Biochemist: The target is the nucleoid-associated protein ENW14_04160, from the Terrabacteria group.

Target sequence: MAQQLQKLQEEMMKTQEALGQETVEASVGGGVVKVVMTGHLEVRSVTISPEVVNADDVEMLQDLIVAAVNEAIVKAQALAAERMSALTGGLGLPGLF

Starting minibinder sequence: GPREVARAKRLLRRMIPLAREFRAAHPELAGEVDRKLRALERALRDPRKIETGFRRFRIRSELFGDLSGDEEFLRRARALVAEA

Structural biologist: All structures and binding effects here are computed, and only experiments could confirm them.

Biochemist: The first mutant is R35W+R60K. What do those binder arginines touch, and how does it fare?

Structural biologist: Arg35, in helix 2, forms salt bridges with the target's Glu59 and Asp63. Arg60, in helix 3, lies against target Met60 and also pairs with Asp63. The mutant scores below the starting design, which remains our reference, and cannot be placed reliably. Tryptophan gives up a charge beside an acidic helix and lysine has less reach, so either could be responsible.

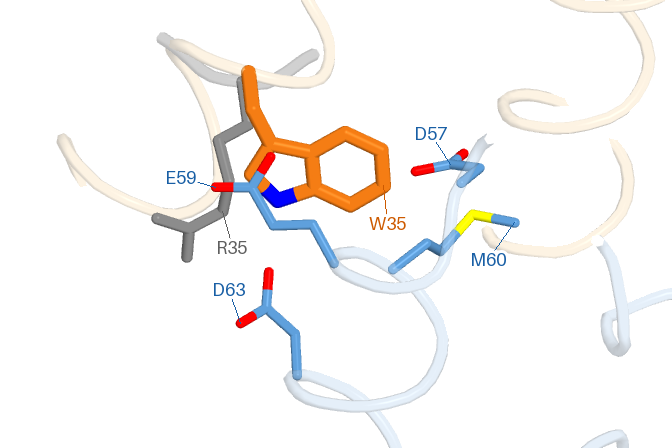
R35W overlaid on the earlier pose near target Glu59 and Asp63, with the old side chain gray, the new one orange and target residues blue. Only one of the repeated predictions is pictured each time, with dashes for its possible hydrogen bonds; the text goes by what most predictions agree on, which may be fewer bonds.

Biochemist: What about E41R+R60G?

Structural biologist: Binder Glu41, in helix 2, has no lasting target contact, while Arg60 meets target Met60 and Asp63. The mutant scores level with the reference and is not kept. Neither new residue engages the target, and binder Arg56 loses a hydrogen bond to the target's Asp56 backbone. Arg60 seems dispensable here, unless the added arginine compensates.

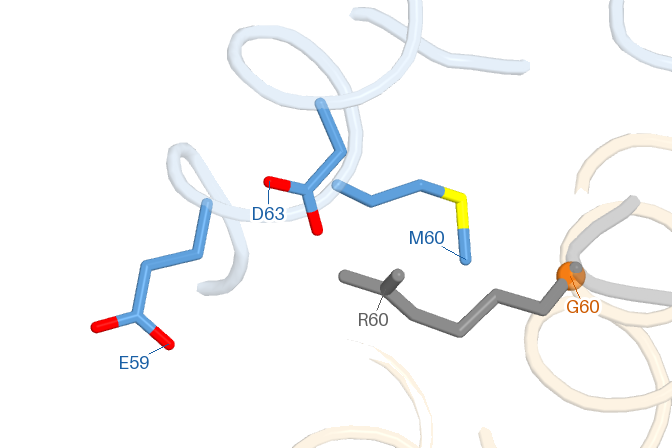
R60G with target Glu59, Met60 and Asp63.

Biochemist: How does R56F+L63Y do?

Structural biologist: Both sit in helix 3. Arg56 reaches the target's Asp56, Asp57 and Met60, and Leu63 rests against its Asp63 and Leu64. This pair comes out far behind in the prediction, with no dependable binding arrangement. One ring removes a salt bridge and the other may crowd the target helix, but their effects cannot be separated.

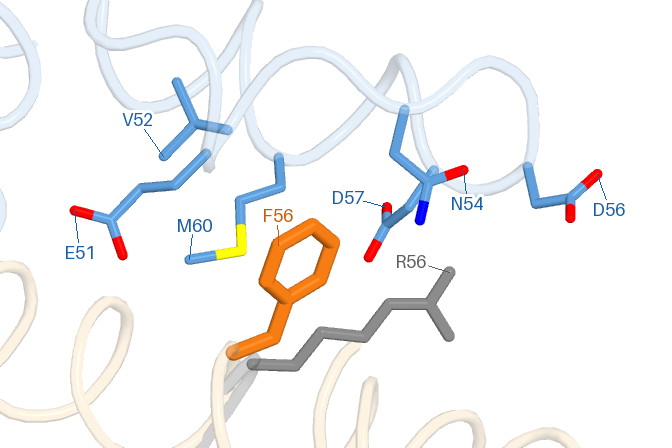
R56F with target Asp56, Asp57 and Met60.

Biochemist: And A84I, at the binder's C-terminus?

Structural biologist: Ala84 makes no consistent contact with the target. Predicted binding is essentially unchanged, so the reference stays. Isoleucine finds no partner there either.

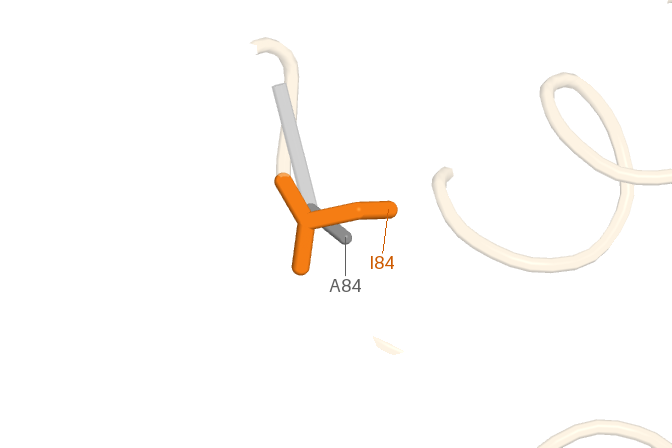
A84I, with no target residue near enough to draw.

Biochemist: What happens with L63M+L67F?

Structural biologist: Binder Leu63 meets target Asp63 and Leu64, and Leu67, a turn along helix 3, grazes target Ala67. Together the changes are predicted to impair binding, and the docking becomes uncertain. Both stay hydrophobic, which suggests that shape matters here too.

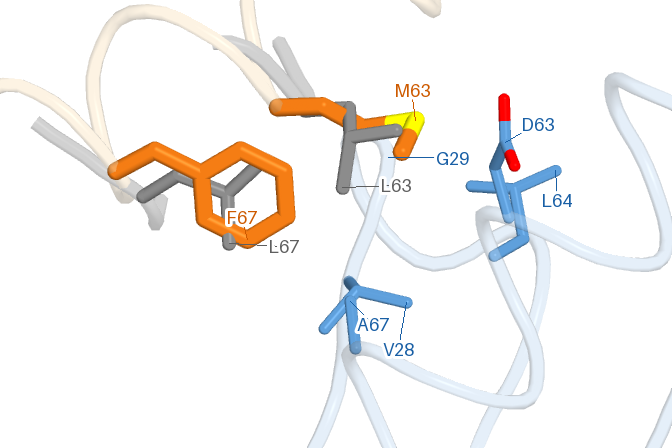
L63M+L67F with target Asp63, Leu64 and Ala67.

Biochemist: Suppose L63G alone removes the side chain facing target Asp63 and Leu64?

Structural biologist: That scores far below the reference, without a trustworthy pose. This single change shows that the prediction depends on Leu63. Glycine probably leaves a hydrophobic gap and may also loosen the helix.

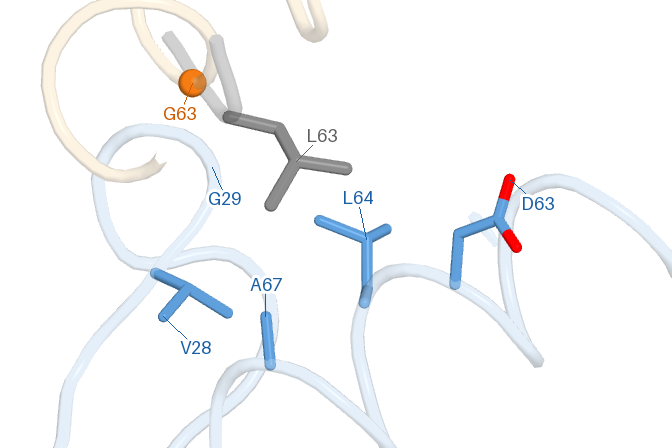
L63G overlaid on the earlier pose, with target Asp63 and Leu64.

Biochemist: L63P+L67F replaces the binder leucines beside target Leu64 and Ala67. What is the result?

Structural biologist: It falls far behind in the prediction, and no binding mode stands out. Proline lacks the backbone NH a helix needs and could distort helix 3, though Phe67 may contribute as well.

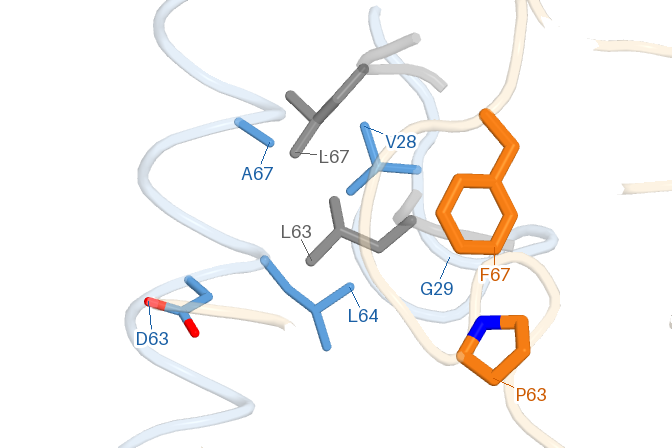
L63P+L67F overlaid on the earlier pose, with target Asp63, Leu64 and Ala67.

Biochemist: Where does E32Q+R60G land?

Structural biologist: Binder Glu32, in helix 2, only brushes target Asp63, the salt-bridge partner of Arg60. The mutant scores above the reference and replaces it. Gln32 settles against Asp63, Gly60 hardly reaches target Met60, and Arg56 again loses its backbone hydrogen bond. Since R60G brought no gain alongside E41R, the likelier benefit is removing a negative charge next to Asp63.

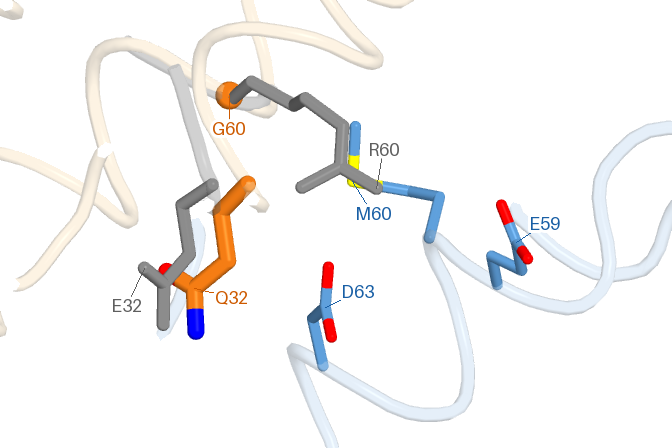
E32Q+R60G with target Glu59, Met60 and Asp63.

Biochemist: Building on that, what does R56S+G65Y do?

Structural biologist: Binder Arg56 still pairs with target Asp57 and leans on Met60, while Gly65, also in helix 3, has no regular partner. The mutant comes out ahead in the prediction, and both changes carry forward. Ser56 just skims Met60 and Tyr65 makes no lasting contact, so the contacts don't explain the gain. Replacing glycine might steady the helix.

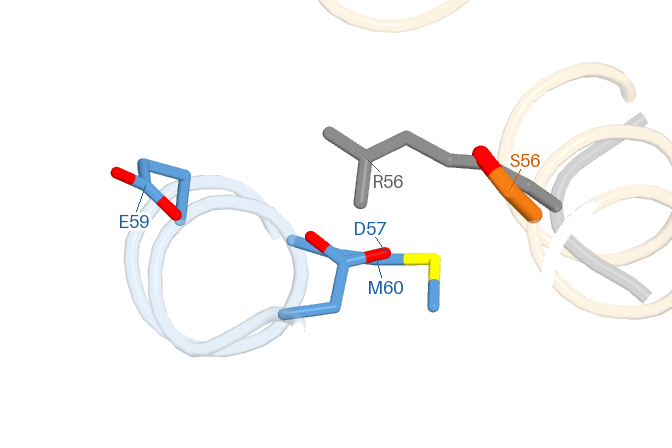
R56S with target Asp57, Glu59 and Met60.

Biochemist: How about S56N+I59R+E62H?

Structural biologist: Binder Ser56 lightly touches target Met60. Ile59 nestles among the target's Val32, Glu51, Val52, Met60 and Leu64, and Glu62 lies over its Gly29 and Gly30. The trio is predicted to impair binding severely, leaving the placement unresolved. Forcing a charged arginine into that largely hydrophobic pocket is my main suspect, although it is not isolated.

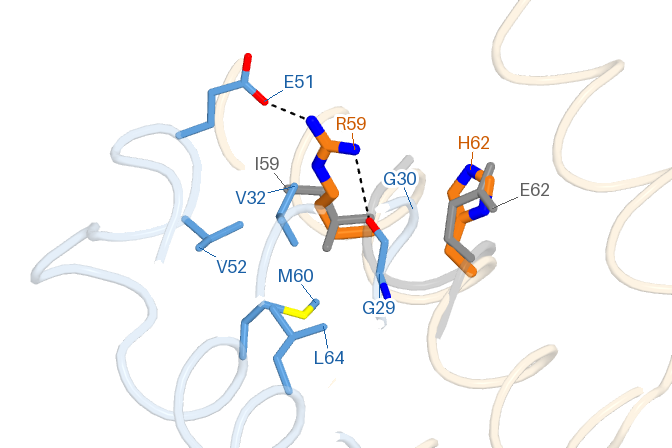
I59R+E62H with target Gly29, Gly30, Val32, Val52, Met60 and Leu64.

Biochemist: What does D66L do in helix 3?

Structural biologist: Binder Asp66 sits against target Val28 and hydrogen-bonds to the backbone of Gly29. With leucine, the design scores far below the reference and has no settled pose. Leucine is similar in shape but cannot accept a hydrogen bond, so that polar link to the loop probably matters.

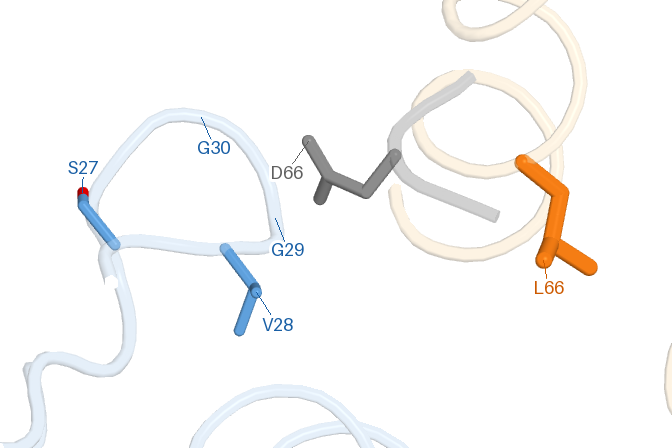
D66L overlaid on the earlier pose, with target Val28 and Gly29.

Biochemist: G60R reverses an earlier change, where the binder's glycine scarcely reaches target Met60. How does it compare?

Structural biologist: It is predicted to improve binding and becomes the reference. Arg60 again lies along Met60 and forms its salt bridge with target Asp63. Arginine seems well suited, offering a hydrocarbon stem to the methionine and a positive tip to the aspartate.

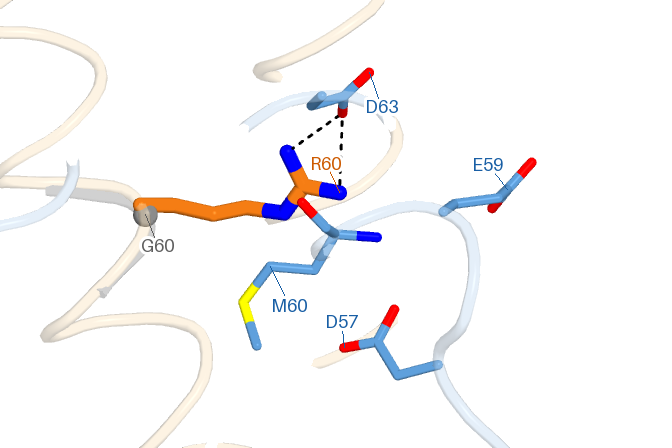
G60R with target Asp57, Glu59, Met60 and Asp63.

Biochemist: And R58N+D66I?

Structural biologist: Binder Arg58, in helix 3, forms a salt bridge with target Glu51, and Asp66 holds the target's Val28 and Gly29. The prediction puts this mutant far behind, with its position on the target unclear. Isoleucine, like leucine, cannot make the backbone hydrogen bond. That could suffice, so the value of Arg58 remains uncertain.

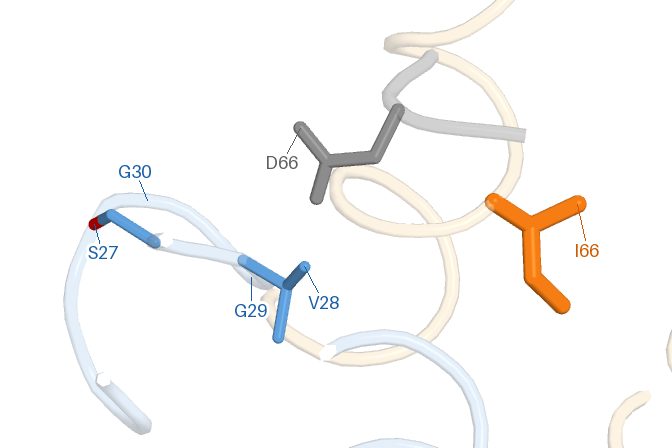
D66I overlaid on the earlier pose, with target Val28 and Gly29.

Biochemist: R3E+A39V alters binder helices 1 and 2, where neither old residue keeps a target contact. What follows?

Structural biologist: It scores above the reference, and both changes are kept. Glu3 stays out of contact, Val39 grazes target Asp57, and binder Lys49 gains a salt bridge with target Asp56. A small shift toward that acidic loop might explain the gain, but neither change can be credited alone.

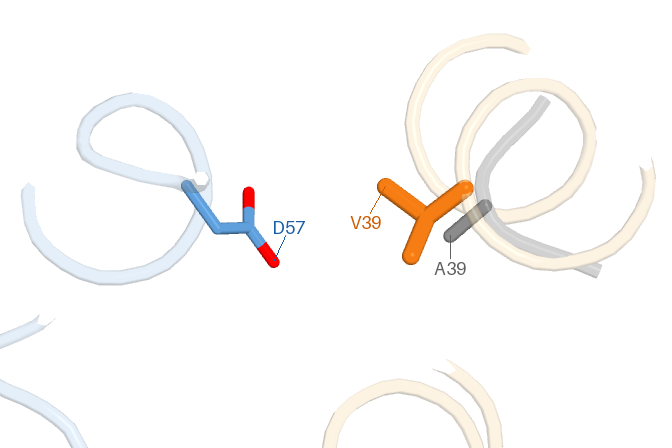
A39V with target Asp57.

Biochemist: What comes of T52N+R55Q?

Structural biologist: In helix 3, Thr52 just reaches target Asn54 and Arg55 rests on target Glu51. The two designs come out about even in the prediction, so the reference stands. Asn52 hydrogen-bonds to the target's Asn54 and Asp56, while Gln55 bonds to Asn54 and the Glu51 backbone and touches Met60. The new bonds may merely offset the costs of shedding water and losing a positive charge.

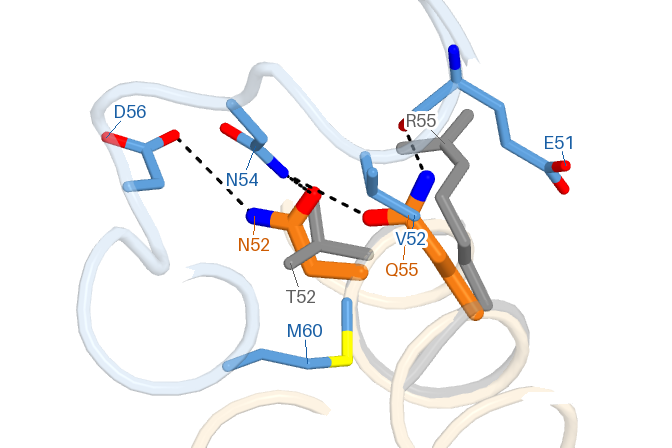
T52N+R55Q with target Glu51, Asn54, Asp56 and Met60.

Biochemist: How does K36A+T52H+S68T fare?

Structural biologist: Binder Lys36, in helix 2, and Ser68, in helix 3, lack stable target contacts, and Thr52 brushes target Asn54. This mutant comes out ahead in the prediction and becomes the reference. His52 lies against the target's Asn54 and Asp57 and hydrogen-bonds to both, while Ala36 and Thr68 remain unengaged. A polar ring plausibly suits that loop, though the other changes could help indirectly.

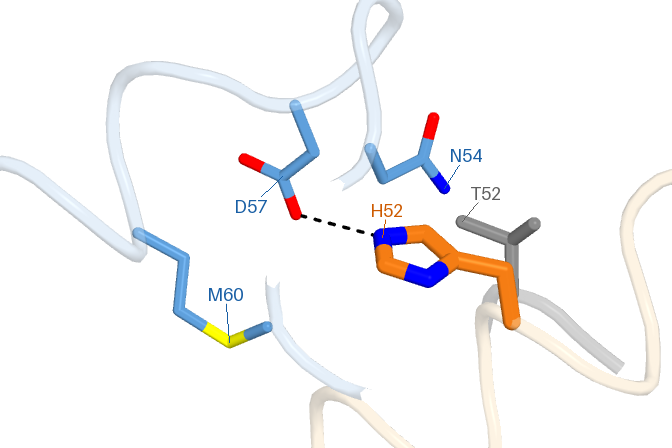
T52H with target Asn54, Asp57 and Met60.

Biochemist: What is the effect of R38Y+R60L?

Structural biologist: Binder Arg38, in helix 2, is at the edge of target Glu59, and Arg60 engages target Met60 and Asp63. The pair scores far below the reference. Tyr38 makes no lasting contact, and Leu60 keeps Met60 but loses the salt bridge. Binder Gln32 also slips off Asp63, and His52 fits less closely against target Asn54. Glycine was tolerated at position 60, so that bridge is unlikely to be the whole story. Losing both positive charges near an acidic surface may matter.

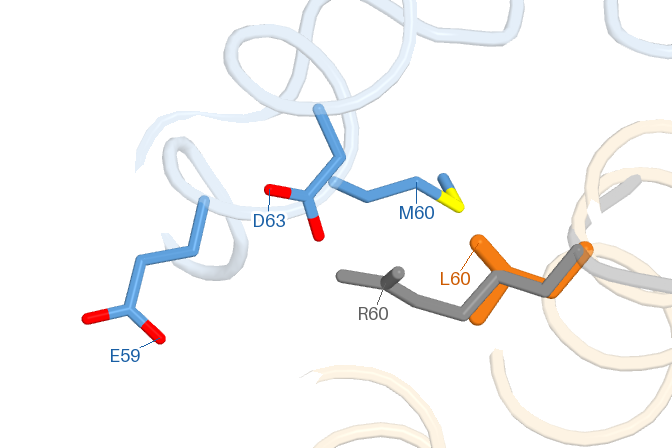
R60L with target Glu59, Met60 and Asp63.

Biochemist: And R35N+H52F+D66G?

Structural biologist: Binder Arg35 now touches target Glu59 and pairs with Asp63, His52 bonds to target Asn54 and Asp57, and Asp66 bonds to the target's Gly29 backbone. A large loss of binding is predicted. Asn35 keeps Glu59 without the salt bridge, Phe52 touches Asn54, Asp57 and Met60 without hydrogen bonds, and Gly66 lets go. Arg60 gains a salt bridge with Asp57, apparently too little to compensate. The lost polar links probably hurt, consistent with the other replacements of Asp66.

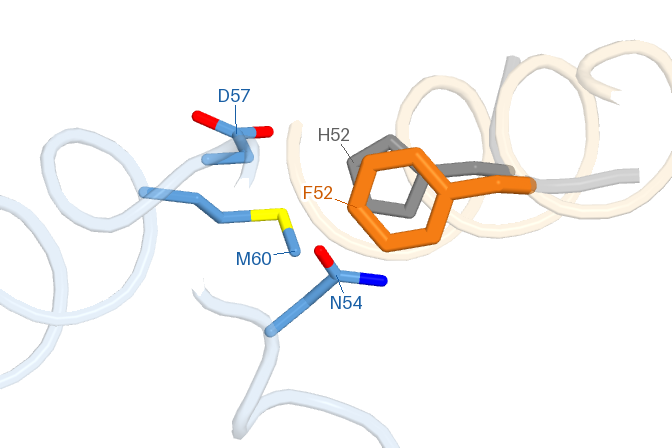
H52F with target Asn54, Asp57 and Met60.

Biochemist: Which design is best overall?

Structural biologist: The reference that took on K36A+T52H+S68T, and which also carries R3E, E32Q, A39V, R56S and G65Y. It scores far above the start, with a confidently predicted interface.

Final sequence: GPEEVARAKRLLRRMIPLAREFRAAHPELAGQVDRALRVLERALRDPRKIEHGFRSFRIRSELFYDLTGDEEFLRRARALVAEA

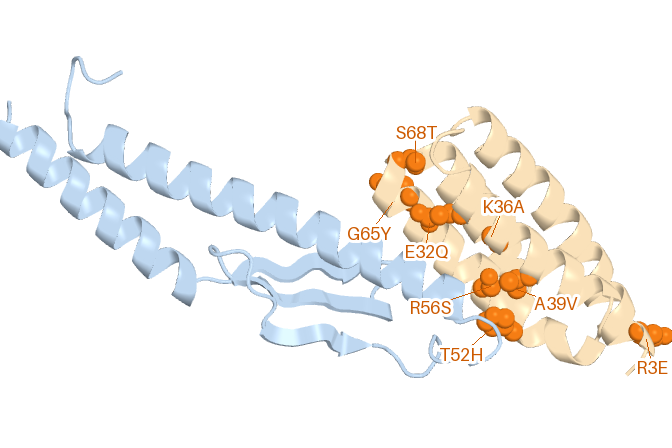
The final complex, with the target pale blue, the binder pale orange and side chains that differ from the start as orange spheres.

Biochemist: So what does this target want from a binder?

Structural biologist: The predictions favor a hydrophobic center on helix 3, with Ile59 among the target's Val32, Val52, Met60 and Leu64, and Leu63 against its Leu64. Beside that, binder Glu62 covers the target's glycine loop and Asp66 accepts a backbone hydrogen bond from it. Single changes support Leu63, Asp66 and Arg60 most directly.

Around the center, they favor positive or neutral polar partners for the target's acids: Arg35, Arg60 and Gln32 at Asp63, Arg55 and Arg58 at Glu51, Lys49 at Asp56, and His52 at Asn54 and Asp57. Binder position 56 can be small.

They argue against glycine or proline at binder position 63 and against hydrophobic replacements for Asp66. Less certainly, since these changes came in combinations, they disfavor bulky rings at 63 or 67, a charge at 59, an acid at 32, and trading away the arginines that face the target's acidic helix.